User: How can a nanobody grip a site where exposed strand backbone and greasy side chains sit among charged residues? The target is a calcineurin-like phosphoesterase domain-containing protein from Alphaproteobacteria.

Target: MIVAQVSDIHAAPGNDNMSRLARAVSWLAEVKPDAIVVSGDLIDEGWIEGYAEIGSRLNELNCPVLVVPGNSDNRHALSSAFTNRHGQVDNCEAVHFRAEFGTIRLVGLDTSLSGSAAGDVAQHLDWLKQALDLPGAQSTLIFTHHHVVPCGIPPMDAVIAQGREELSAMLTQRSLRPLAISSGHVHRPMSAALAAIPTHICGSICAANPLWFGGPSVPAVNDPPMIMVHRFAADGLVSSHVGV

Starting nanobody: QVQLVESGGGLVQPGGSLRLSCAASGSDFRNIEYGWYRQAPGKQRELVAHINTEGSTNYADSVKGRFTISRDNAKNTVYLQMNSLKPEDTAVYYCNEEGTLAPGGITVYYYGLNSWGQGTQVTVSS

Predicted structure:
């Protein structure tokens, strides 16, 4: 199974991020992923019409599109565009997903908070535990928008997901742990661990942030649009960062 | 535009029976898993029965052996047959979509959307 991850498109009428998404889609058409996960921050500037345009572009790949919101998204408009429940959504408190493909489980945890750029996992841990407790999975990959391990970039760590200690405690108590947690939000390809669980940060479709640790000089940035490819094989999971 | 309309509720004596219906429109019904839920006053909404796309069913322990969920793909309708009703079964009953079978054999479930209809009232009273 091949799962593509696209993150932080930040599309708006005044920017070129839809063109940057098109480069990613063109490359992914050669890979032919079994699913696409969009790990939040699809639009900027309240451009809710962008959800339909993003959806149309991703649907060219002829596979399921699984979405969690980020801090720049409109949760109601996003759910209407991507979840098939659009006609009856009166109140949208979260957009979590679970996807099953044989013994592989993909879990999307909505970490967004109304009125904040920061995230939270703690209020959703009961739901996450129930999703992980369902029988049949041998391999699980968790997606979030907000990163769950401090990345060392001070403005991004100021808006990290809260509740990382509670998340770590719940996951490490399990006999079957997730293979990884893969996030977006930071606009840079990064790797870390939450306890012994691998974590990834998917780079952005939009312009990347500098790798800046708070010093007086800000490094230059020329990163291309970035995506991830998660490949499940008999030997386990291999997650690759791809510049397009 | 997906719409789910619950019907068939009413007032019934203990030990009685009711059959609830959930009419679905604007959906790919054959590829959707459905659940029946109930909410008693002052309580959280709970799942009571589930049916997948192949017709396999699951039940809450409190209703097992008394309730039967079924589906009619020709009519785009889900049913809940409720037998041996008890006063503790008094609630508003809701149907909802649980999961969607997507191309390539992937089943997708979304949560936290709070996409509920008006439901149908069931009252079991002596």
């Amino acid at each position: 199974m091949i799962v593509a991850q696209v993150s932080d498109i930040h599309a708006a009428p005044g920017n070129d991020n839809m063109s940057r998404l098109a480069r990613a889609v063109s490359w992914l058409a050669e890979v032919k992923p079994d699913a696409i996960v969009v790990s939040g921050d699809l639009i900027d500037e309240g451009w809710i019409e962008g959800y339909a345009e993003i959806g149309s572009r991703l649907n060219e790949l002829n596979c399921p599109v699984l979405v969690v919101p980020g801090n720049s998204d409109n949760r109601h408009a996003l759910s209407s565009a991507f979840t098939n429940r659009h006609g009856q959504v009166d109140n949208c408190e979260a957009v979590h997903f679970r996807a099953e493909f044989g013994t592989i489980r993909l879990v999307g945890l909505d970490t967004s908070l109304s009125g904040s750029a920061a995230g939270d996992v703690a209020q959703h841990l009961d739901w996450l535990k129930q999703a992980l407790d369902l029988p049949g999975a041998q391999s699980t990959l968790i997606f979030t928008h907000h990163h769950v391990v401090p990345c060392g970039i001070p403005p991004m760590d100021a808006v990290i997901a809260q509740g990382r200690e509670e998340l770590s405690a719940m996951l490490t108590q399990r006999s079957l742990r997730p293979l990884a947690i893969s996030s977006g939000h930071v606009h840079r390809p990064m790797s870390a661990a939450l306890a012994a669980i691998p974590t990834h940060i998917c780079g952005s479709i939009c312009a990347a942030n500098p790798l800046w640790f708070g010093g007086p000089s800000v490094p230059a940035v020329n990163d291309p649009p970035m995506i991830m490819v998660h490949r499940f094989a008999a030997d386990g999971l291999v997650s690759s960062h791809v510049g397009v | 535009q997906v719409q789910l309309v619950e019907s068939g509720g009413g007032l019934v004596q203990p030990g009685g029976s009711l059959r609830l219906s959930c009419a679905a429109s604007g959906s790919d019904f054959r590829n959707i898993e459905y659940g029946w839920y109930r909410q008693a006053p002052g309580k959280q909404r709970e799942l009571v029965a589930h049916i997948n796309t192949e017709g396999s069913t699951n039940y809450a322990d409190s209703v097992k052996g008394r309730f039967t969920i079924s589906r009619d793909n020709a009519k785009n309708t889900v049913y809940l047959q409720m037998n041996s009703l008890k006063p503790e079964d008094t609630a508003v009953y809701y149907c909802n979509e649980e999961g969607t079978l997507a191309p390539g054999g992937i089943t997708v479930y979304y949560y936290g959307l709070n996409s509920w209809g008006q439901g149908t009232q069931v009252t079991v009273s002596s």

Reply: It has to replace the water around polar groups with hydrogen bonds while covering nonpolar surface. Here the binder's CDR3 loop pairs backbone to backbone with the target strand running from His96 to Glu100. Numbering is sequential along each chain, not by an antibody scheme. Every structure and outcome we discuss is computed, not measured.

User: Round one is Thr100→Leu/Gly112→Asp, in CDR3. Thr100 grazes target Asn84, and Gly112 makes backbone hydrogen bonds with target Glu93 and Ala94. What happens?

Reply: The pair is predicted to bind far worse, and no reliable pose emerges. An aspartate near target Glu93 could be repelled, but either substitution may be responsible. The start remains the working design.

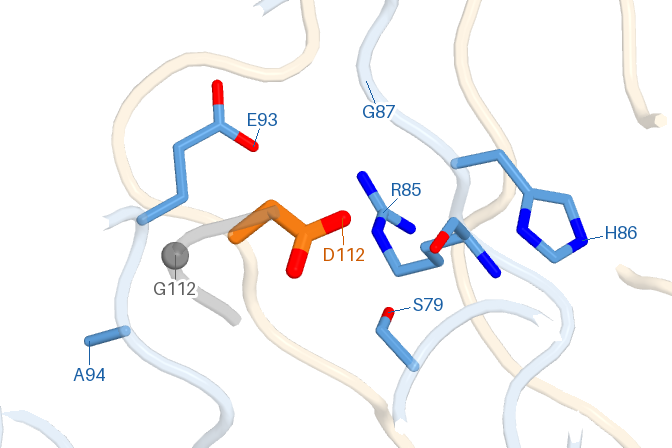
Gly112→Asp near target Glu93 and Ala94, with the old residue gray, the new orange and the target's residues blue. Here and below, any dashes link polar atoms that lie close in one sampled model; a bond that most other predictions lack is treated as absent in the text.

User: What about Tyr109→Ala/Asn114→Gln, also in CDR3? Tyr109 lies against target Arg98 and pairs with its backbone, while Asn114 hydrogen-bonds to target Glu93.

Reply: This is predicted to bind better and becomes the working design. Ala109 keeps the backbone pairing, and Gln114 only brushes target Arg85. Binder Glu33 gains a salt bridge to target Arg98, while binder Leu47 and His50 reach target Gln130 and Leu134. Removing the ring may let the nanobody settle closer, though neither substitution is tested alone.

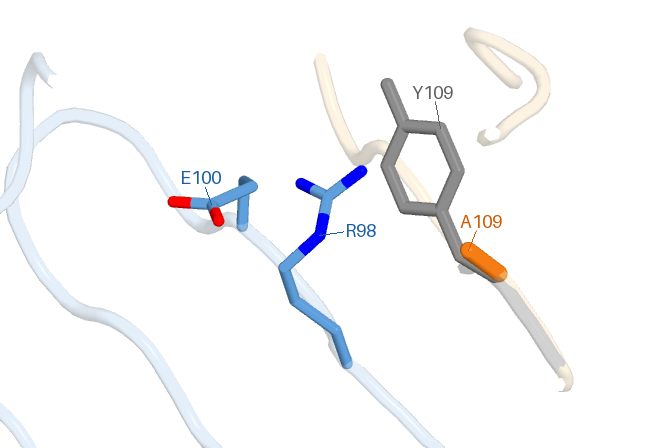
Tyr109→Ala beside target Arg98 and Glu100.

User: Next is Glu33→Tyr/Ser115→Arg. Glu33, in CDR1, makes that salt bridge, and CDR3's Ser115 skims target Gln88 and Asp90.

Reply: It scores far below the working design and is dropped. Tyr33 finds no steady partner, and Arg115 stays peripheral. Binder Glu98 takes over the salt bridge, but the Leu47 and His50 contacts disappear, so Glu33 may help seat the nanobody's body.

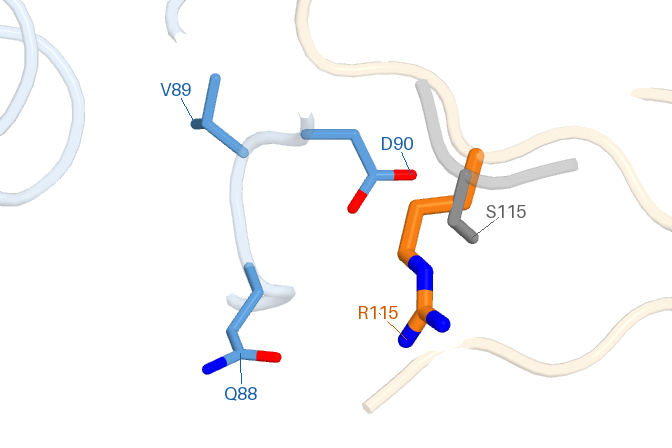
Ser115→Arg near target Gln88, Val89 and Asp90.

User: And Asn58→Trp, in CDR2, where the asparagine rests on target Leu134 and Pro135?

Reply: By the model, this is far more likely to bind, and it joins the working design. Trp58 lies against target Asp133 and Leu134, and binder Leu113 regains a contact with target Val95. A broad aromatic ring probably covers the leucine better than a small polar amide.

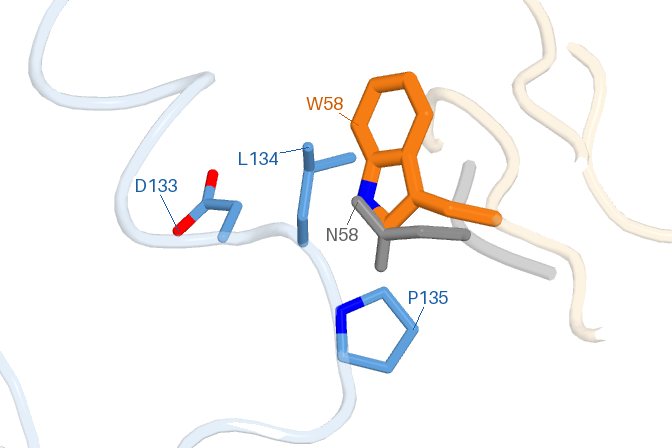
Asn58→Trp with target Asp133, Leu134 and Pro135.

User: How does His50→Gln/Tyr111→Glu fare? His50, in CDR2, touches target Leu134. Tyr111, in CDR3, pairs with the backbone of target His96, leans on His96 and Trp127, and hydrogen-bonds to Arg98.

Reply: The combination is predicted to be very harmful and is not kept. Gln50 hardly reaches the target. Glu111 retains the backbone pairing and neighbors but loses the Arg98 bond, and binder Leu47 leaves target Gln130. Giving up both rings may loosen this side of the interface.

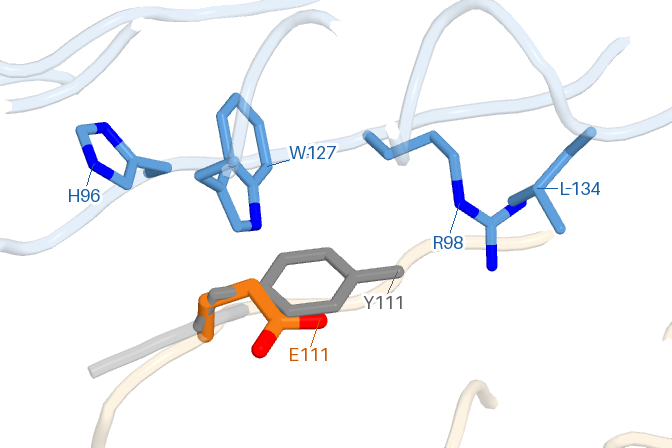
Tyr111→Glu among target His96, Arg98, Trp127 and Leu134.

User: What if Tyr111→Glu comes alone, replacing the same contacts with target His96, Arg98 and Trp127?

Reply: It is predicted to bind worse, though by less, so Tyr111 stays. Again only its Arg98 bond goes. A carboxylate is probably a poor stand-in for a ring against target Trp127, and the comparison suggests that His50→Gln adds its own cost.

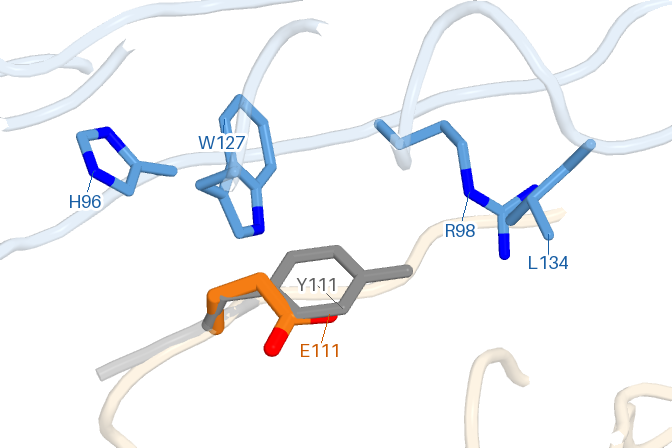
Tyr111→Glu alone, with target His96, Arg98 and Trp127.

User: Consider Pro103→Arg/Ala109→Gly/Gly112→Ala in CDR3. Pro103 has no lasting contact, Ala109 pairs with target Arg98, and Gly112 now grazes target Cys92 and Ala94.

Reply: The variant falls far below the working design in the predictions and is discarded. Arg103 hydrogen-bonds to target Asn62, Gly109 keeps its pairing, and Ala112 bonds to the backbone of target Ala94 and touches Val95. These contacts don't explain the loss; altered loop flexibility might.

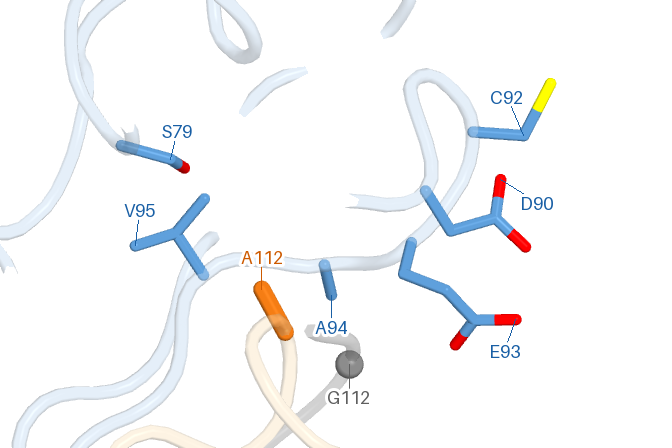
Gly112→Ala near target Glu93, Ala94 and Val95.

User: Then Gly99→Trp/Ile106→Val/Tyr110→Gln, all in CDR3? Gly99 skims target Arg98, and Ile106 covers target Pro64, Ala99 and Phe101. Tyr110 sits on target Thr83, Val95 and Phe97 and bonds to the Val67 backbone.

Reply: Predicted binding is much worse, so none is kept. The pose shifts, and Trp99 meets target Arg85. Val106 holds only Phe101, while Gln110 trades its packing for bonds to the backbones of target Val67 and His96. Lost nonpolar coverage or the tryptophan's bulk could be responsible.

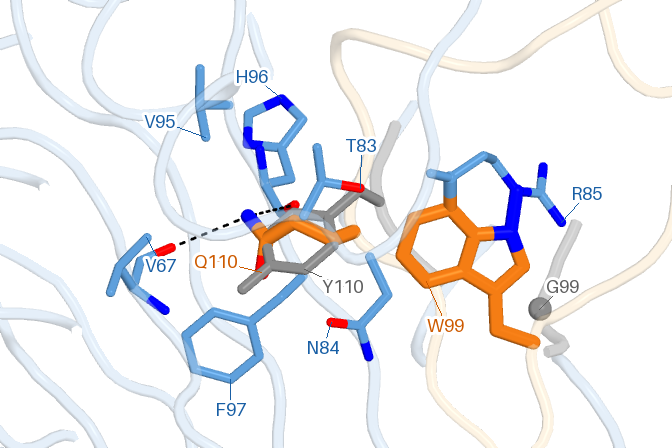
Tyr110→Gln and Gly99→Trp around target Val67, Arg85 and Phe97.

User: What of Gly104→Arg/Leu113→Arg in CDR3? Gly104 brushes target Phe101, and Leu113 nestles among target Ser79, Thr83, Arg85, Val89 and Val95.

Reply: The pair is predicted to be harmless but no help, leaving the working design unchanged. Arg104 forms a salt bridge with target Asp34. Arg113 hydrogen-bonds to target Ser80 and the Gly87 backbone while still touching Arg85 and Val89. The new polar bonds may merely offset lost packing and displaced water.

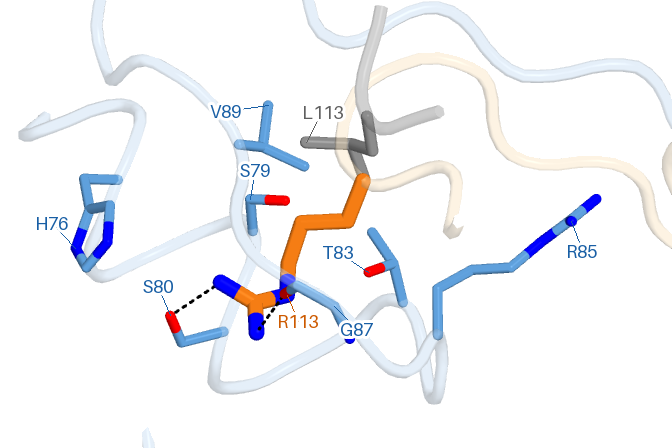
Leu113→Arg among target Ser80, Arg85, Gly87 and Val89.

User: Now take Gly105→Pro/Tyr110→Phe/Leu113→Asn. Gly105, in CDR3, lightly touches target Glu100 and Phe101; Tyr110 and Leu113 occupy the patch around target Thr83.

Reply: This set is far less likely to bind, by the model, and is set aside. Pro105 remains marginal, Phe110 keeps target Thr83 and Phe97 without the Val67 bond, and Asn113 only hydrogen-bonds to target Ser79. The short asparagine may leave a gap, or proline may strain the loop.

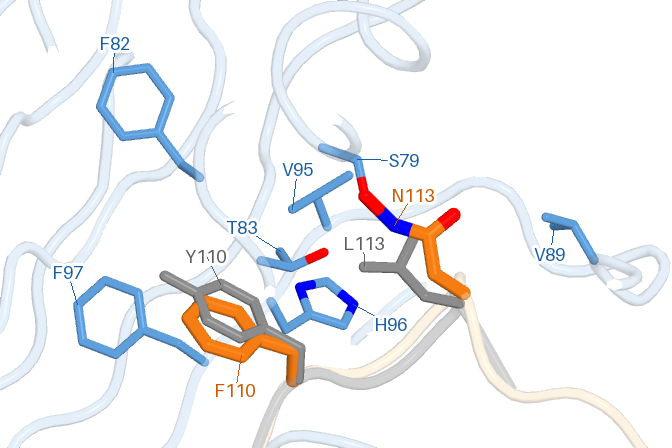
Tyr110→Phe and Leu113→Asn near target Ser79, Thr83 and Phe97.

User: How about Trp58→Tyr/Ala109→Trp? Trp58 covers target Asp133 and Leu134, and Ala109 pairs with the target Arg98 backbone.

Reply: It scores level with the working design, which stands. Tyr58 holds both contacts and adds target Gln130. Trp109 keeps the pairing and reaches target Trp127, while binder Tyr111 loses its Arg98 bond. Either ring seems to serve at 58, and 109 evidently need not be small.

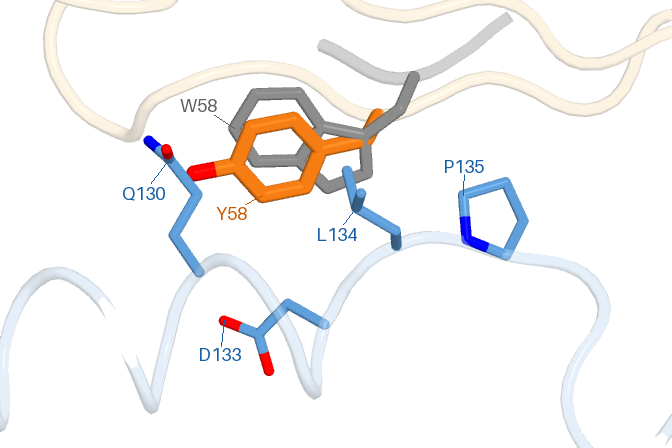
Trp58→Tyr with target Gln130, Asp133 and Leu134.

User: And Tyr111→Asp, where the tyrosine engages target His96, Arg98 and Trp127?

Reply: That is predicted to be harmful, and tyrosine remains. Asp111 keeps the backbone pairing and hydrogen-bonds to target Trp127, but no longer packs against His96 or bonds to Arg98. As with glutamate, an acid apparently cannot replace the aromatic surface.

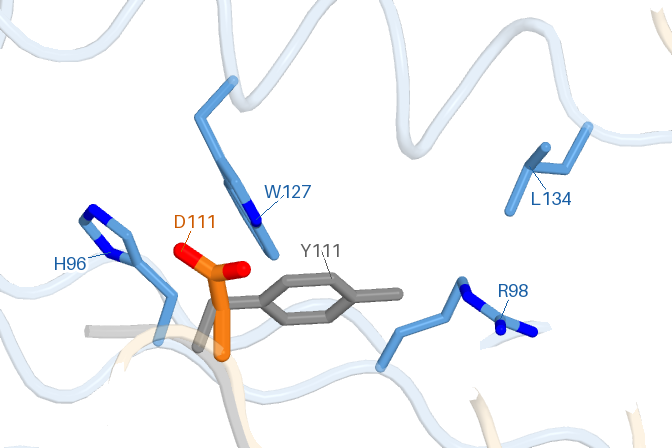
Tyr111→Asp beside target His96, Arg98 and Trp127.

User: What follows from Gly104→Leu/Tyr110→Phe/Tyr111→Asn? Gly104 grazes target Phe101, Tyr110 contacts target Val67, Thr83, Val95 and Phe97, and Tyr111 lies on target His96 and Trp127.

Reply: The trio is predicted to bind far worse and is rejected. With no trustworthy pose, there are no contacts to read. Losing the ring at 111 is a plausible cause, given the earlier rounds, but it isn't isolated here.

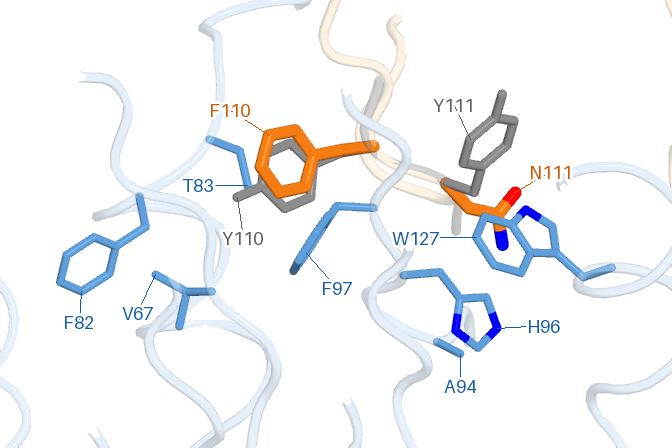
Tyr110→Phe and Tyr111→Asn near target His96, Phe97 and Trp127.

User: What about Gly104→Asn/Ile106→Met/Tyr110→Phe? Gly104 and Tyr110 start with those same contacts, and Ile106 rests on target Pro64, Ala99 and Phe101.

Reply: This scores above the working design and replaces it. Asn104 bonds to the backbone of target Asp34 and touches Pro64. Met106 keeps isoleucine's contacts and adds target Ala35. Phe110 lies on target Leu66, Thr83 and Phe97, its backbone bonding to Arg85. Fuller coverage may explain the shared gain, and the tyrosine hydroxyl appears dispensable.

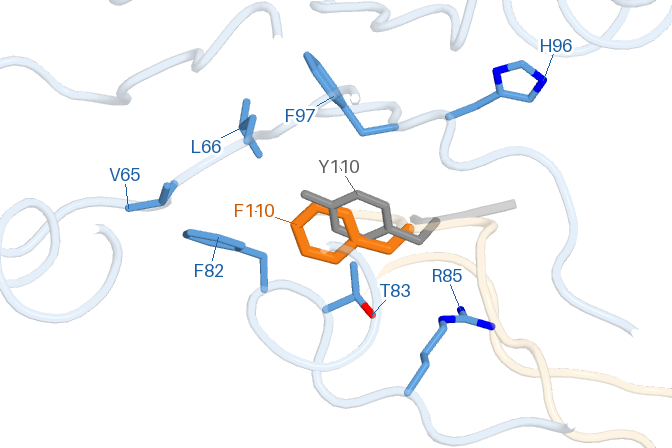
Tyr110→Phe among target Leu66, Thr83, Arg85 and Phe97.

User: And Phe110→Glu, at that contact with target Leu66, Thr83, Arg85 and Phe97?

Reply: The model finds it about as likely to bind, so Phe110 stays. Glu110 touches target Thr83, and its backbone bonds to His86. It gives up Leu66 and Phe97, but binder Gly112 regains backbone bonds with target Glu93 and Ala94, which may compensate.

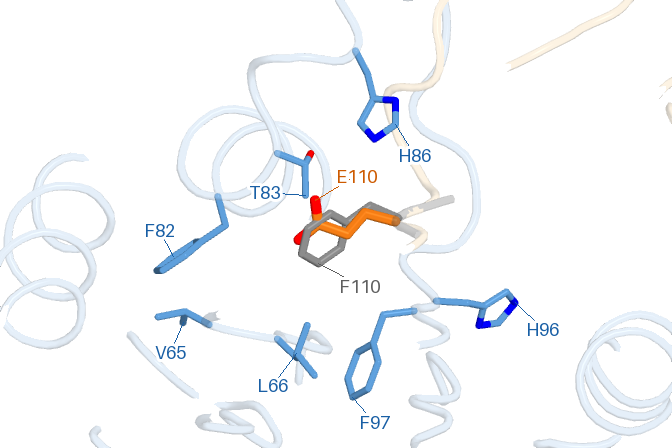
Phe110→Glu near target Thr83, His86 and Phe97.

User: Which design is best overall?

Reply: The one carrying Asn58→Trp/Gly104→Asn/Ile106→Met/Tyr109→Ala/Tyr110→Phe/Asn114→Gln. It is predicted to bind far better than the start, with a confidently modelled interface.

Final nanobody: QVQLVESGGGLVQPGGSLRLSCAASGSDFRNIEYGWYRQAPGKQRELVAHINTEGSTWYADSVKGRFTISRDNAKNTVYLQMNSLKPEDTAVYYCNEEGTLAPNGMTVAFYGLQSWGQGTQVTVSS

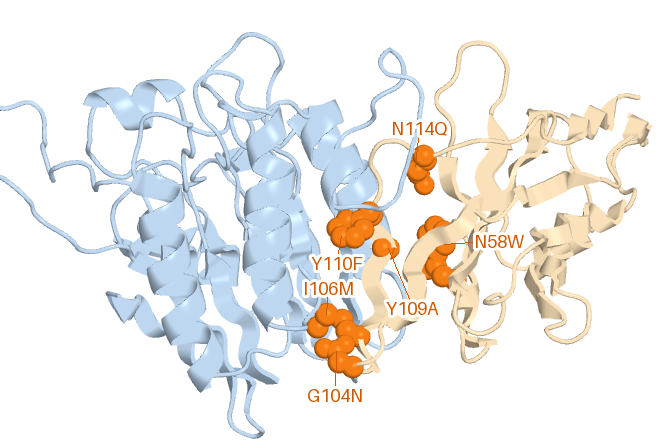
The whole final complex, target pale blue and binder pale orange, with side chains that differ from the start as orange spheres.

User: So what does this target want from a binder?

Reply: The predictions favor backbone pairing from binder positions 107, 109 and 111 to target Glu100, Arg98 and His96. The clearest side-chain preferences are an aromatic at 58, over target Leu134, and tyrosine rather than an acid at 111, against target Trp127.

Evidence from combined substitutions supports keeping binder Glu33 opposite target Arg98, His50 on target Leu134, a sizeable nonpolar residue at 106 by target Pro64 and Phe101, and leucine or arginine at 113. Positions 109 and 110 are more permissive. Shortening 106 or 113, or replacing Gly112, appears only in combinations predicted to bind far worse, so those changes are best avoided until examined singly.